The target is a short-chain dehydrogenase from Gammaproteobacteria.

Target sequence: MNNPDPLTDRYRPLRTSYSDTPVLVIDTEADPHEILDAAHQRIRAASDLLETLYCLCFKQADASDIPNIVSALYLLTQDGHELLEVARQRLPKTTGDRCPCGSEPAREER

Starting binder sequence: SSSSLDVIDELSEEMGRIVKDVGKVLNFFFKAKGDSDFSISVVIEVKDGGRVISLDIKASSDSAKKEAVDALKKMVEIVAQ

Modelled complex:
């Protein structure tokens, strides 16, 4: 396609929508550290919810409560994953040696 | 150390633990409700080049179980990438 839509290229739809029209998007040009923080918040929320569930007495819970809870965990984990993937693509990843003799500090992609 | 790459790696591992823990919660919940035949096993192995996830489910018939299992399968797909 030779007609890119700047909103589509910059804004990545979240896959948690169960509809054909995504409503929520990731701004892929946002500060990558802010994107990482958003991923962290979702994943931590999911982890904290699970820890709370381990402490609860399920005798009082209705059978329909569990699918609702797992669906919330799915939404947090899926959104956190997609944010994390954008952050991974935007942040430098290096374990390699870069050896220009003498004149430049090492870059983050090392 | 707490570089951004370390945080990304830690969060990726935490998502794997979340998926395993959802399986454990489902097992605990349905067994507490008297369904001794319900069983979910989520095994995540780290191998060269990535993760391998095995999902073994003994759960049938009940619609509430089916909905919970379907959501877990979606979560497994997240961490299988």
């Amino acid at each position: 396609m030779n007609n890119p839509d700047p909103l589509t290229d910059r804004y990545r739809p979240l896959r948690t929508s169960y509809s054909d029209t995504p409503v929520l998007v990731i701004d892929t040009e946002a500060d990558p550290h802010e994107i990482l923080d958003a991923a962290h918040q979702r994943i931590r929320a999911a982890s904290d919810l699970l820890e709370t569930l381990y402490c609860l007495c399920f005798k009082q819970a209705d059978a329909s409560d569990i699918p609702n809870i797992v669906s919330a965990l799915y939404l947090l984990t899926q959104d956190g994953h997609e944010l994390l993937e954008v952050a991974r693509q935007r942040l430098p990843k290096t374990t390699g040696d870069r050896c220009p003799c003498g004149s430049e500090p090492a870059r983050e992609e090392r | 150390s707490s570089s951004s790459l370390d945080v990304i790696d830690e969060l990726s591992e935490e998502m794997g633990r979340i998926v395993k823990d959802v399986g454990k919660v489902l097992n605990f919940f349905f067994k507490a409700k008297g369904d001794s035949d319900f069983s979910i096993s989520v095994v995540i192995e780290v191998k060269d080049g990535g993760r391998v996830i095995s999902l073994d489910i003994k759960a049938s018939s009940d619609s509430a179980k089916k909905e919970a299992v379907d959501a877990l399968k979606k979560m497994v797909e997240i961490v299988a990438q």

None of these binders was made or assayed, and all structures and effects on binding are predictions.

## Round 1

The starting binder, the first parent, received two changes: M to H at position 15 and A to Y at position 68. M15, in its first helix, lay against the target's I43, T77 and H81, while A68, in its second, only grazed I66, P67 and V70. The predicted effect was strongly negative, and no reliable binding mode emerged. A polar ring may have suited the partly hydrophobic site at 15 poorly, or tyrosine may have been too bulky at 68.

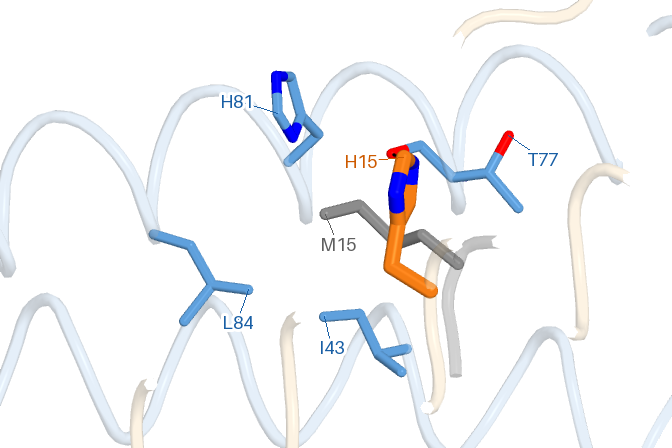
M to H at position 15 near I43, T77 and H81, with the old side chain gray, the new one orange and target residues blue. Each close-up shows one of several predicted models, with close polar atoms joined by dashes; a bond that most other predictions lack is treated as absent in the text.

## Round 2

The changes were M to Y at position 15, D to N at 21, V to K at 52 and M to L at 75. M15 touched the target's I43, T77 and H81, and M75 its L73 and Y74. D21 met target L50 and hydrogen-bonded to Y54, while V52 had no lasting contact. The set was predicted to destabilize the complex severely, leaving its geometry uncertain. A rigid ring at 15 was again a possible cause, though it was not tested alone.

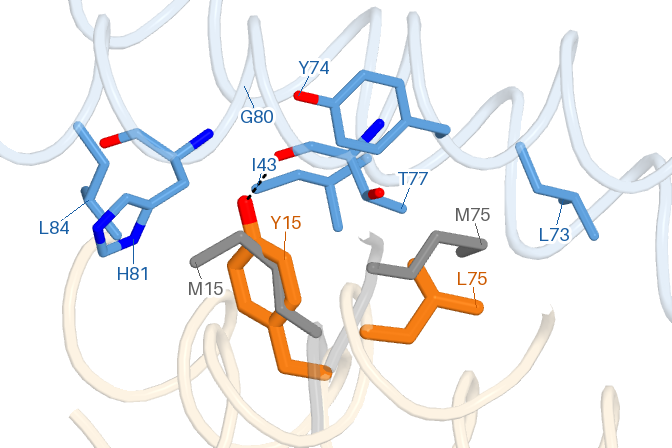
M to Y at position 15 and M to L at 75, with target I43, L73, Y74, T77 and H81.

## Round 3

L became A at position 11, and I became L at 78. L11 had rested on the target's H40, I43 and L84, and I78 on Y74, T77, Q78 and H81. The pair was predicted to be very damaging. A11 reached only target L84, and L78 lost Y74, although binder I18 gained T77. Alanine probably left a gap where leucine had covered hydrophobic surface.

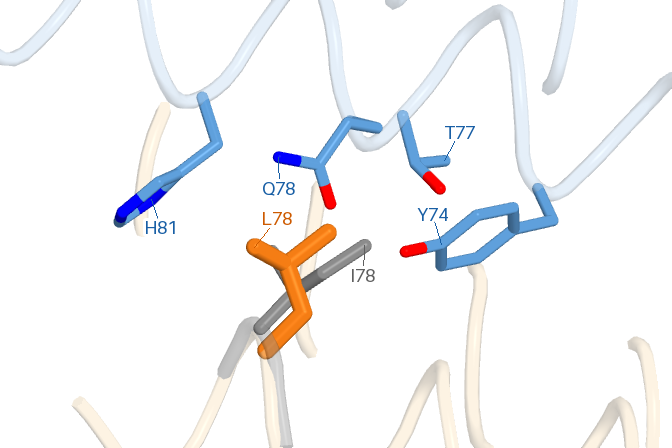
I to L at position 78, beside target Y74, T77, Q78 and H81.

## Round 4

This round changed L to A at position 5 and E to P at 14. L5 touched the target's P92 and K93, while E14 leaned on I43 and hydrogen-bonded to S47. A large negative effect was predicted, and the binder could not be placed reliably. Proline lacks the backbone NH that a helix needs, so it may have distorted the first helix as well as removing the bond to S47.

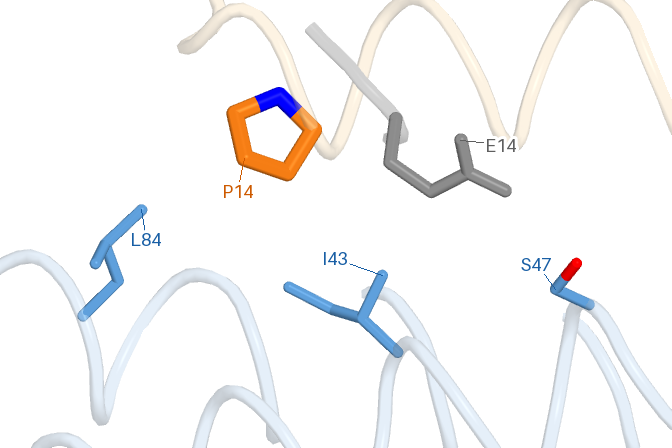
E to P at position 14, near target I43 and S47.

## Round 5

The changes were L to I at position 5, L to K at 11, M to L at 15 and E to D at 67. On the target, L5 met P92 and K93; L11 met H40, I43 and L84; M15 met I43, T77 and H81; and E67 met P67. Together they were predicted to be highly damaging, and no dependable complex formed. Lysine at 11 was a plausible culprit, since burying a charge against hydrophobic side chains is costly.

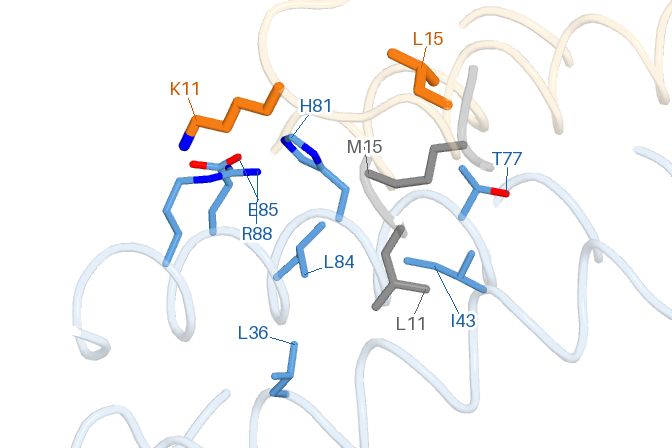
L to K at position 11 and M to L at 15, laid onto the parent's pose near target I43, H81 and L84.

## Round 6

E was changed to F at position 14, and M to I at 75. E14 had contacted the target's I43 and S47, and M75 its L73 and Y74. The predicted effect was sharply negative. F14 kept I43 but could not hydrogen-bond to S47, and I75 retained only L73. Binder L26 gained target I66, but I18 left A46 and S47, and V22 left V70. The first helix seemed to have settled less snugly.

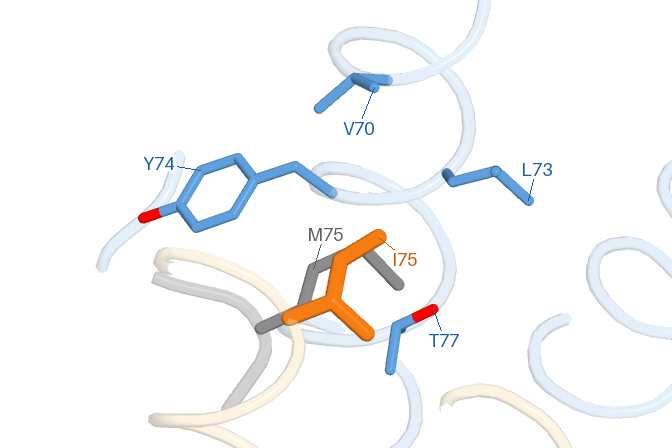
M to I at position 75, with target V70, L73, Y74 and T77.

## Round 7

The changes were L to F at position 11, which sat against the target's H40, I43 and L84, and K to M at 74, which lay on Y74. They were predicted to destabilize the complex greatly, and no trustworthy arrangement was found. With smaller, charged and now aromatic replacements all appearing in poor variants, position 11 seemed to need leucine's shape as well as its hydrophobicity, though each had companion changes.

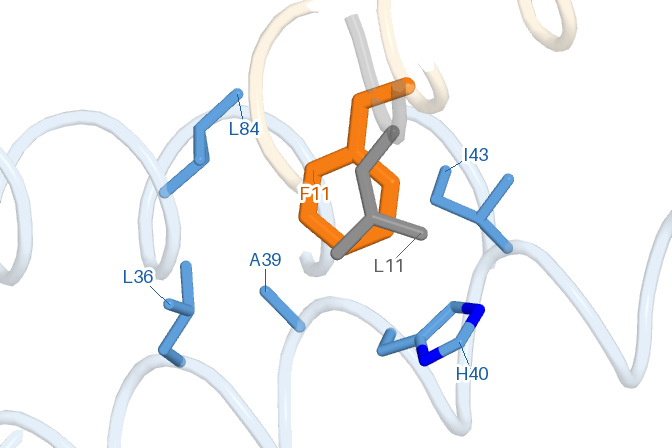
L to F at position 11, among target L36, H40, I43 and L84.

## Round 8

F became Y at position 29, and M became R at 75. F29 had nestled against the target's F58, A63 and I66, and M75 against L73 and Y74. The prediction was strongly negative, with the binding mode unresolved. Both changes put polar groups into largely nonpolar surroundings, where they may have lost water without finding a partner.

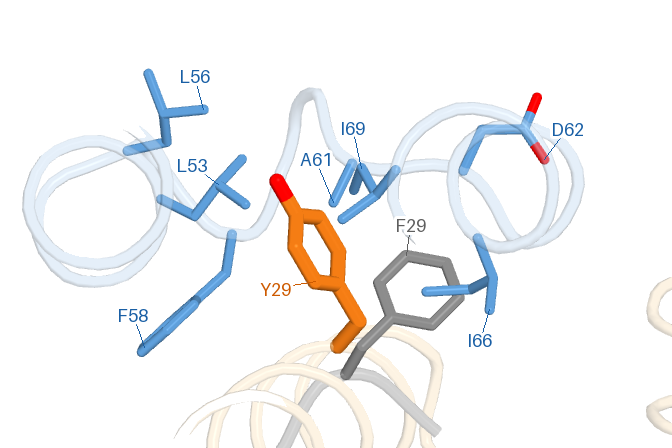
F to Y at position 29, near target F58, A61 and I66.

## Round 9

This round changed V to I at position 7, M to R at 15, F to E at 28 and R to K at 51. V7 touched the target's L36, M15 its I43, T77 and H81, and F28 its F58; R51 had no stable partner. The combination was predicted to be damaging. I7 and E28 kept the old contacts, and K51 stayed unengaged. Binder R15 held T77 and hydrogen-bonded to H81 but lost I43, while binder Q81 bonded to the target's own R15. The new polar bonds apparently did not repay the lost hydrophobic packing.

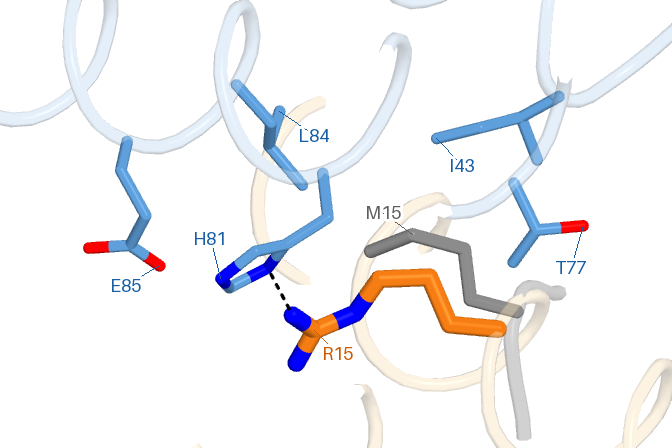
M to R at position 15, with target I43, T77 and H81.

## Round 10

The changes were F to K at position 28, which rested on the target's F58, and M to L at 75, which touched L73 and Y74. The pair was predicted to stabilize the complex, and this variant became the parent. K28 lay along target Y54 and F58 and hydrogen-bonded to the backbone of Y54 and L56. L75 shifted to target T77, and binder L26 gained I66, while S12 lost its bond to R88 and I18 left A46 and S47.

Lysine plausibly suited this spot, where a target helix ends: its carbon chain could cover the aromatic rings while its amine reached exposed carbonyls, something neither phenylalanine nor glutamate could do. Its contribution was not separated from that of L75.

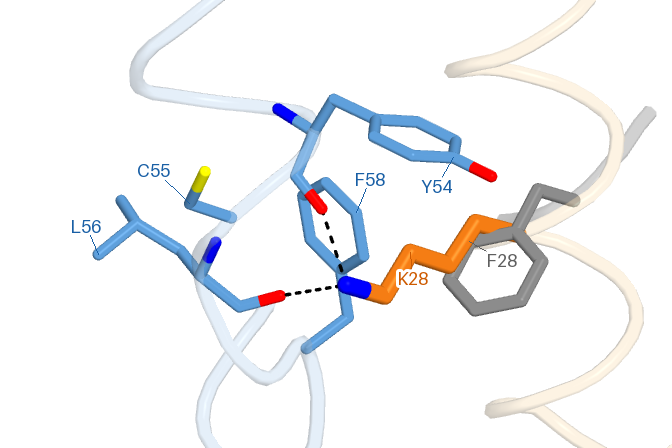
F to K at position 28, beside target Y54, L56 and F58.

## Round 11

I was changed to W at position 8, and F to N at 29. I8 had fitted among the target's L36, L84 and R88, and F29 against F58, A61 and I66. A heavily negative effect was predicted, with no convincing placement of the binder. Tryptophan may have crowded one end of the interface while asparagine stripped hydrophobic cover from the other.

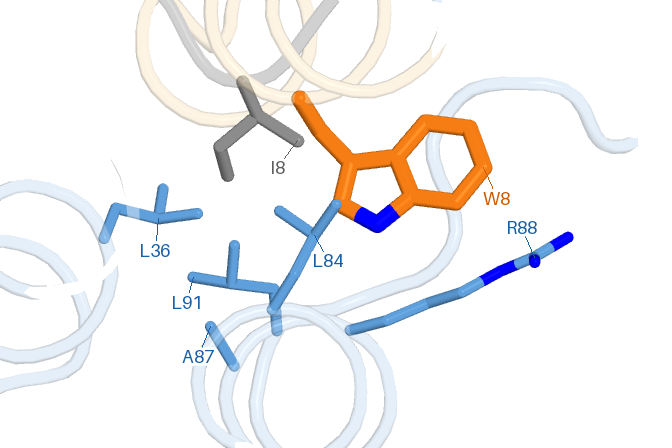
I to W at position 8, near target L36, L84 and R88.

## Round 12

The changes were L to E at position 5, M to I at 15, V to L at 22 and E to M at 67. In the parent, L5 touched the target's T94; M15 touched I43, T77 and H81; V22 touched L50; and E67 touched I66. The set was predicted to be advantageous, and all of it was carried into a new parent.

I15 and L22 kept their predecessors' partners, M67 covered target A63 as well as I66, and E5 only brushed K93. Binder D9 formed a salt bridge with target R88, I18 regained S47, and L75 moved from T77 back to L73, while A71 lost V70. Replacing a charge beside I66 with a hydrophobic chain may have helped, as may the salt bridge, but no single change could be credited.

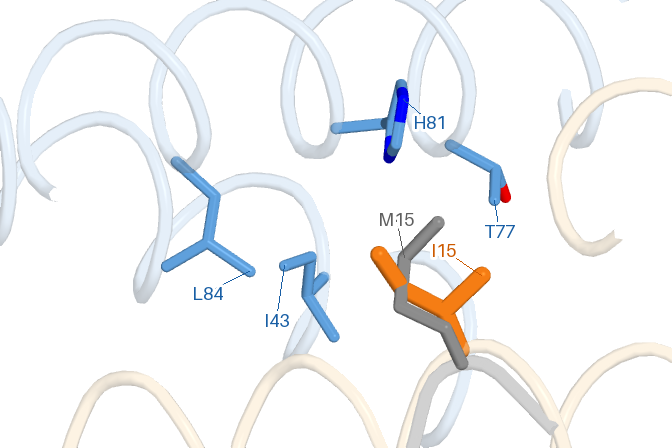
M to I at position 15, with target I43, T77 and H81.

## Round 13

This round changed I to D at position 8, E to Q at 14, L to N at 22 and L to W at 75. On the target, I8 met L36, L84 and R88; E14 met I43 and S47; L22 met L50; and L75 met L73 and Y74. The changes were predicted to be severely damaging, and the complex had no reliable geometry. Polar side chains at 8 and 22 probably matched the target's leucines badly, even with R88 near the aspartate.

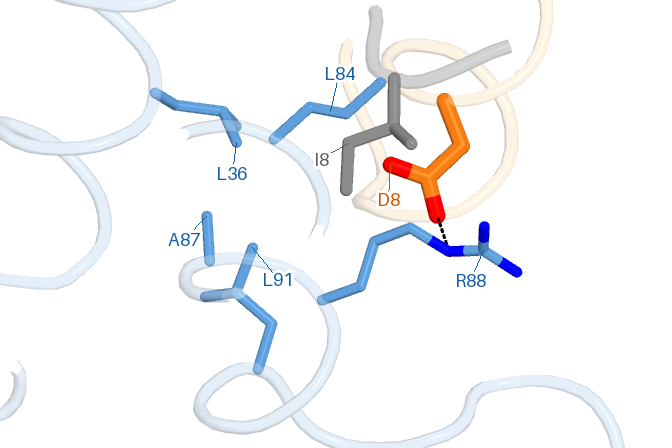
I to D at position 8, near target L36, L84 and R88.

## Round 14

The changes were I to V at position 8, D to Y at 9, K to M at 33 and A to T at 71. I8 touched the target's L36, L84 and R88, and D9 paired with R88. K33 hydrogen-bonded to the target backbone at K59 and A61, and A71 skimmed I66 and V70. The predicted effect was negative.

V8 kept the same neighbors, but Y9 found no steady partner. M33 and T71 settled on target A63 and V70, respectively. Binder E14, F29 and F30 added packing, while V25 lost target F58. The extra packing probably failed to replace the salt bridge and backbone bonds.

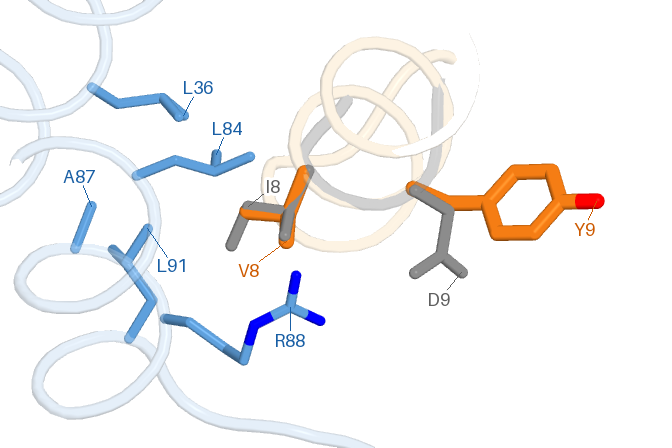
I to V at position 8 and D to Y at 9, with target L36, L84 and R88.

## Round 15

K became R at position 74, and I became T at 78. K74 had lain on the target's Y74, and I78 on Y74, T77, Q78 and H81. These changes were predicted to destabilize the complex. R74 stayed on the tyrosine, whereas T78 left it and hydrogen-bonded to target Q78. Binder I15 also lost T77, and I18 lost S47. Threonine may have been too small and polar to fill isoleucine's place.

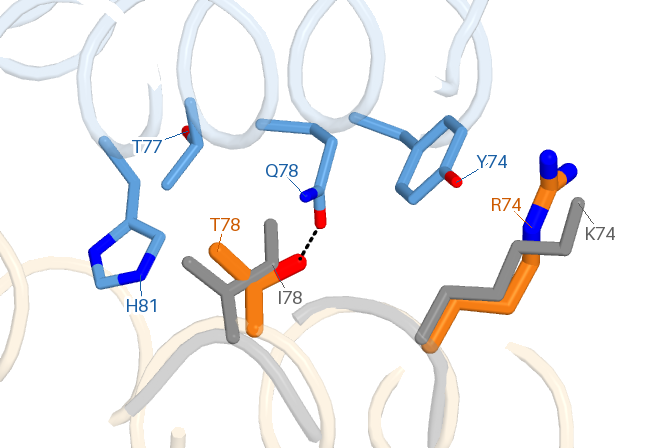
I to T at position 78 and K to R at 74, beside target Y74, T77, Q78 and H81.

## Round 16

The changes were I to L at position 8, which touched the target's L36, L84 and R88, and L to Y at 22, which touched L50. The predicted effect was strongly negative. L8 traded target L36 for A87 and L91 and made a backbone hydrogen bond to R88. Y22 extended beyond L50 to I69, V70 and L73. The wider contacts did not explain the result, though burying the tyrosine hydroxyl may have been costly.

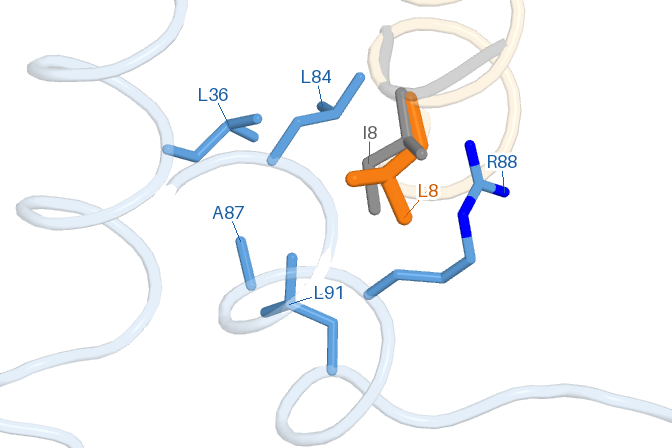
I to L at position 8, among target L36, L84, A87, R88 and L91.

## Round 17

This round changed I to L at position 15, L to F at 22, A to T at 32 and I to Y at 78. On the target, I15 met I43, T77 and H81; L22 met L50; A32 met F58; and I78 met Y74, T77, Q78 and H81. The set was predicted to be damaging. L15 kept the same partners, F22 added target V70 and L73, T32 added K59, and binder K33 gained a bond to the F58 backbone. Y78, however, lost Y74 and Q78. Every replacement at 78 had given up the target's Y74, suggesting that isoleucine's shape mattered there.

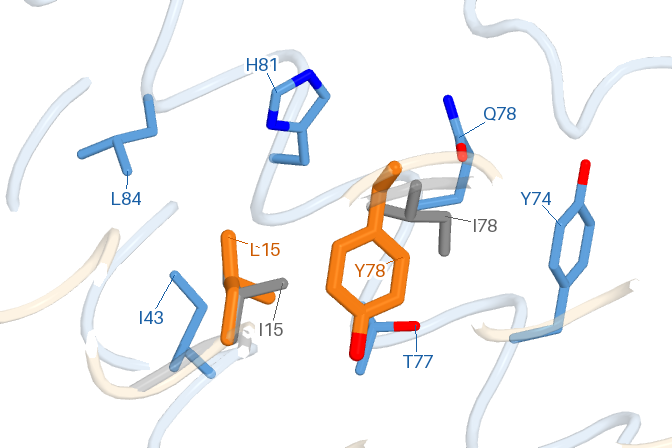
I to L at position 15 and I to Y at 78, with target I43, Y74, T77, Q78 and H81.

## Round 18

L was changed to K at position 26, and L to D at 75. L26 had covered the target's I66, and L75 its L73 and Y74. Marked destabilization was predicted, and no credible binding mode remained. Each change set a charge against hydrophobic target surface, and either could have been responsible.

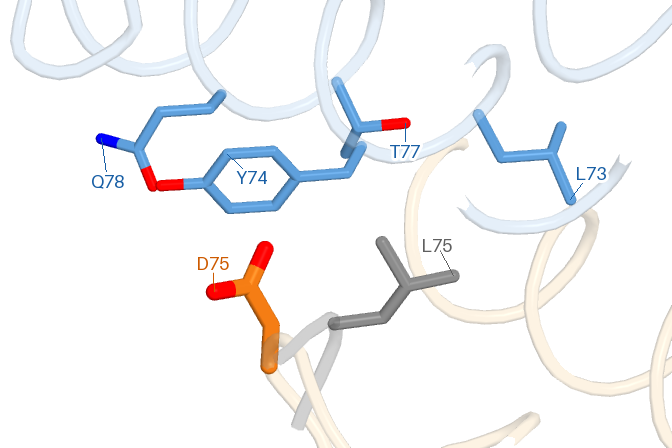
L to D at position 75, laid onto the parent's pose near target L73 and Y74.

## Round 19

The changes were I to M at position 8, E to G at 14, F to P at 29 and M to I at 67. On the target, I8 touched L36, L84 and R88; E14 touched I43 and S47; F29 touched F58, A61, D62 and I66; and M67 touched A63 and I66. The combination was predicted to be very damaging.

M8 added target A87, L91 and a backbone bond to R88, but G14 and P29 barely reached I43 and F58, respectively, and I67 kept only I66. Binder A32 lost F58 and K33 lost its bond to K59, although F30 and F38 gained I66 and A71 gained V70. Glycine and proline probably weakened the first helix while removing useful side chains.

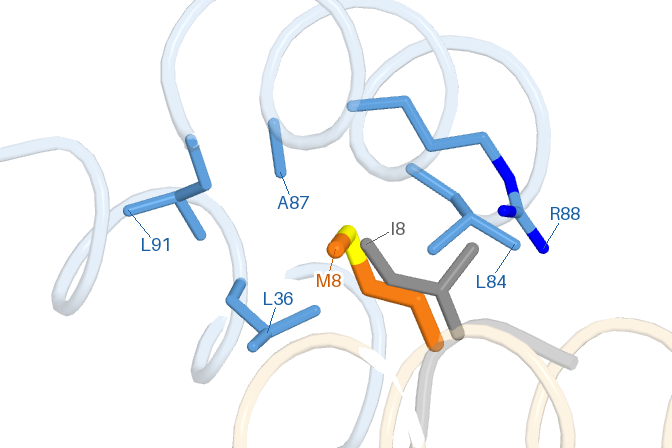
I to M at position 8, near target L36, L84, A87, R88 and L91.

## The final design and the target's preferences

The best design came from round 12. It had a confidently modelled interface and was predicted to be far more favorable than the start. It carried L to E at position 5, M to I at 15, V to L at 22, F to K at 28, E to M at 67 and M to L at 75.

Final binder sequence: SSSSEDVIDELSEEIGRIVKDLGKVLNKFFKAKGDSDFSISVVIEVKDGGRVISLDIKASSDSAKKMAVDALKKLVEIVAQ

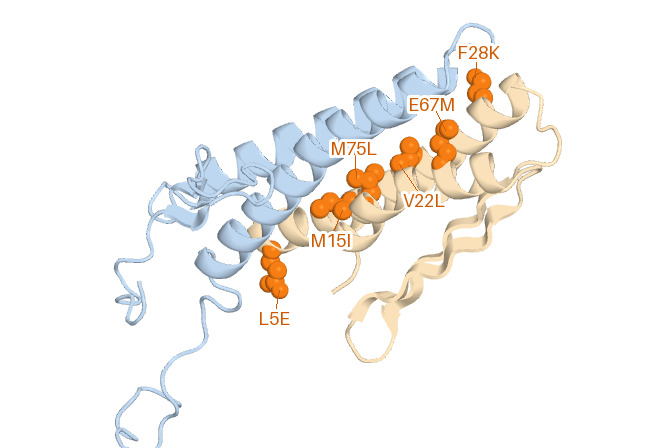
The final complex, with the target pale blue, the binder pale orange and the side chains that differ from the start as orange spheres.

Because changes always came in groups, preferences at single positions remained inferences. The predictions favored a stripe of medium-sized aliphatic side chains on the binder's first helix: I8 against target L36 and L84, L11 and I15 around I43, I18 and L22 on L50, and L26 on I66. Binder F29 supplied an aromatic ring against target F58 and I66. On the second helix, they favored M67 at target A63 and I66, L75 at L73 and Y74, and I78 across Y74, T77, Q78 and H81.

Polar groups were favored where they had specific partners: binder D9 with target R88, E14 with S47, and K28 and K33 with the backbone between Y54 and A61. The predictions argued against charges in the hydrophobic stripe, aromatic rings at binder positions 8, 11, 15 and 22, and proline or glycine within the first helix. Variants that reached more target residues often fared worse, so matching shape and polarity appeared to matter more than adding contacts.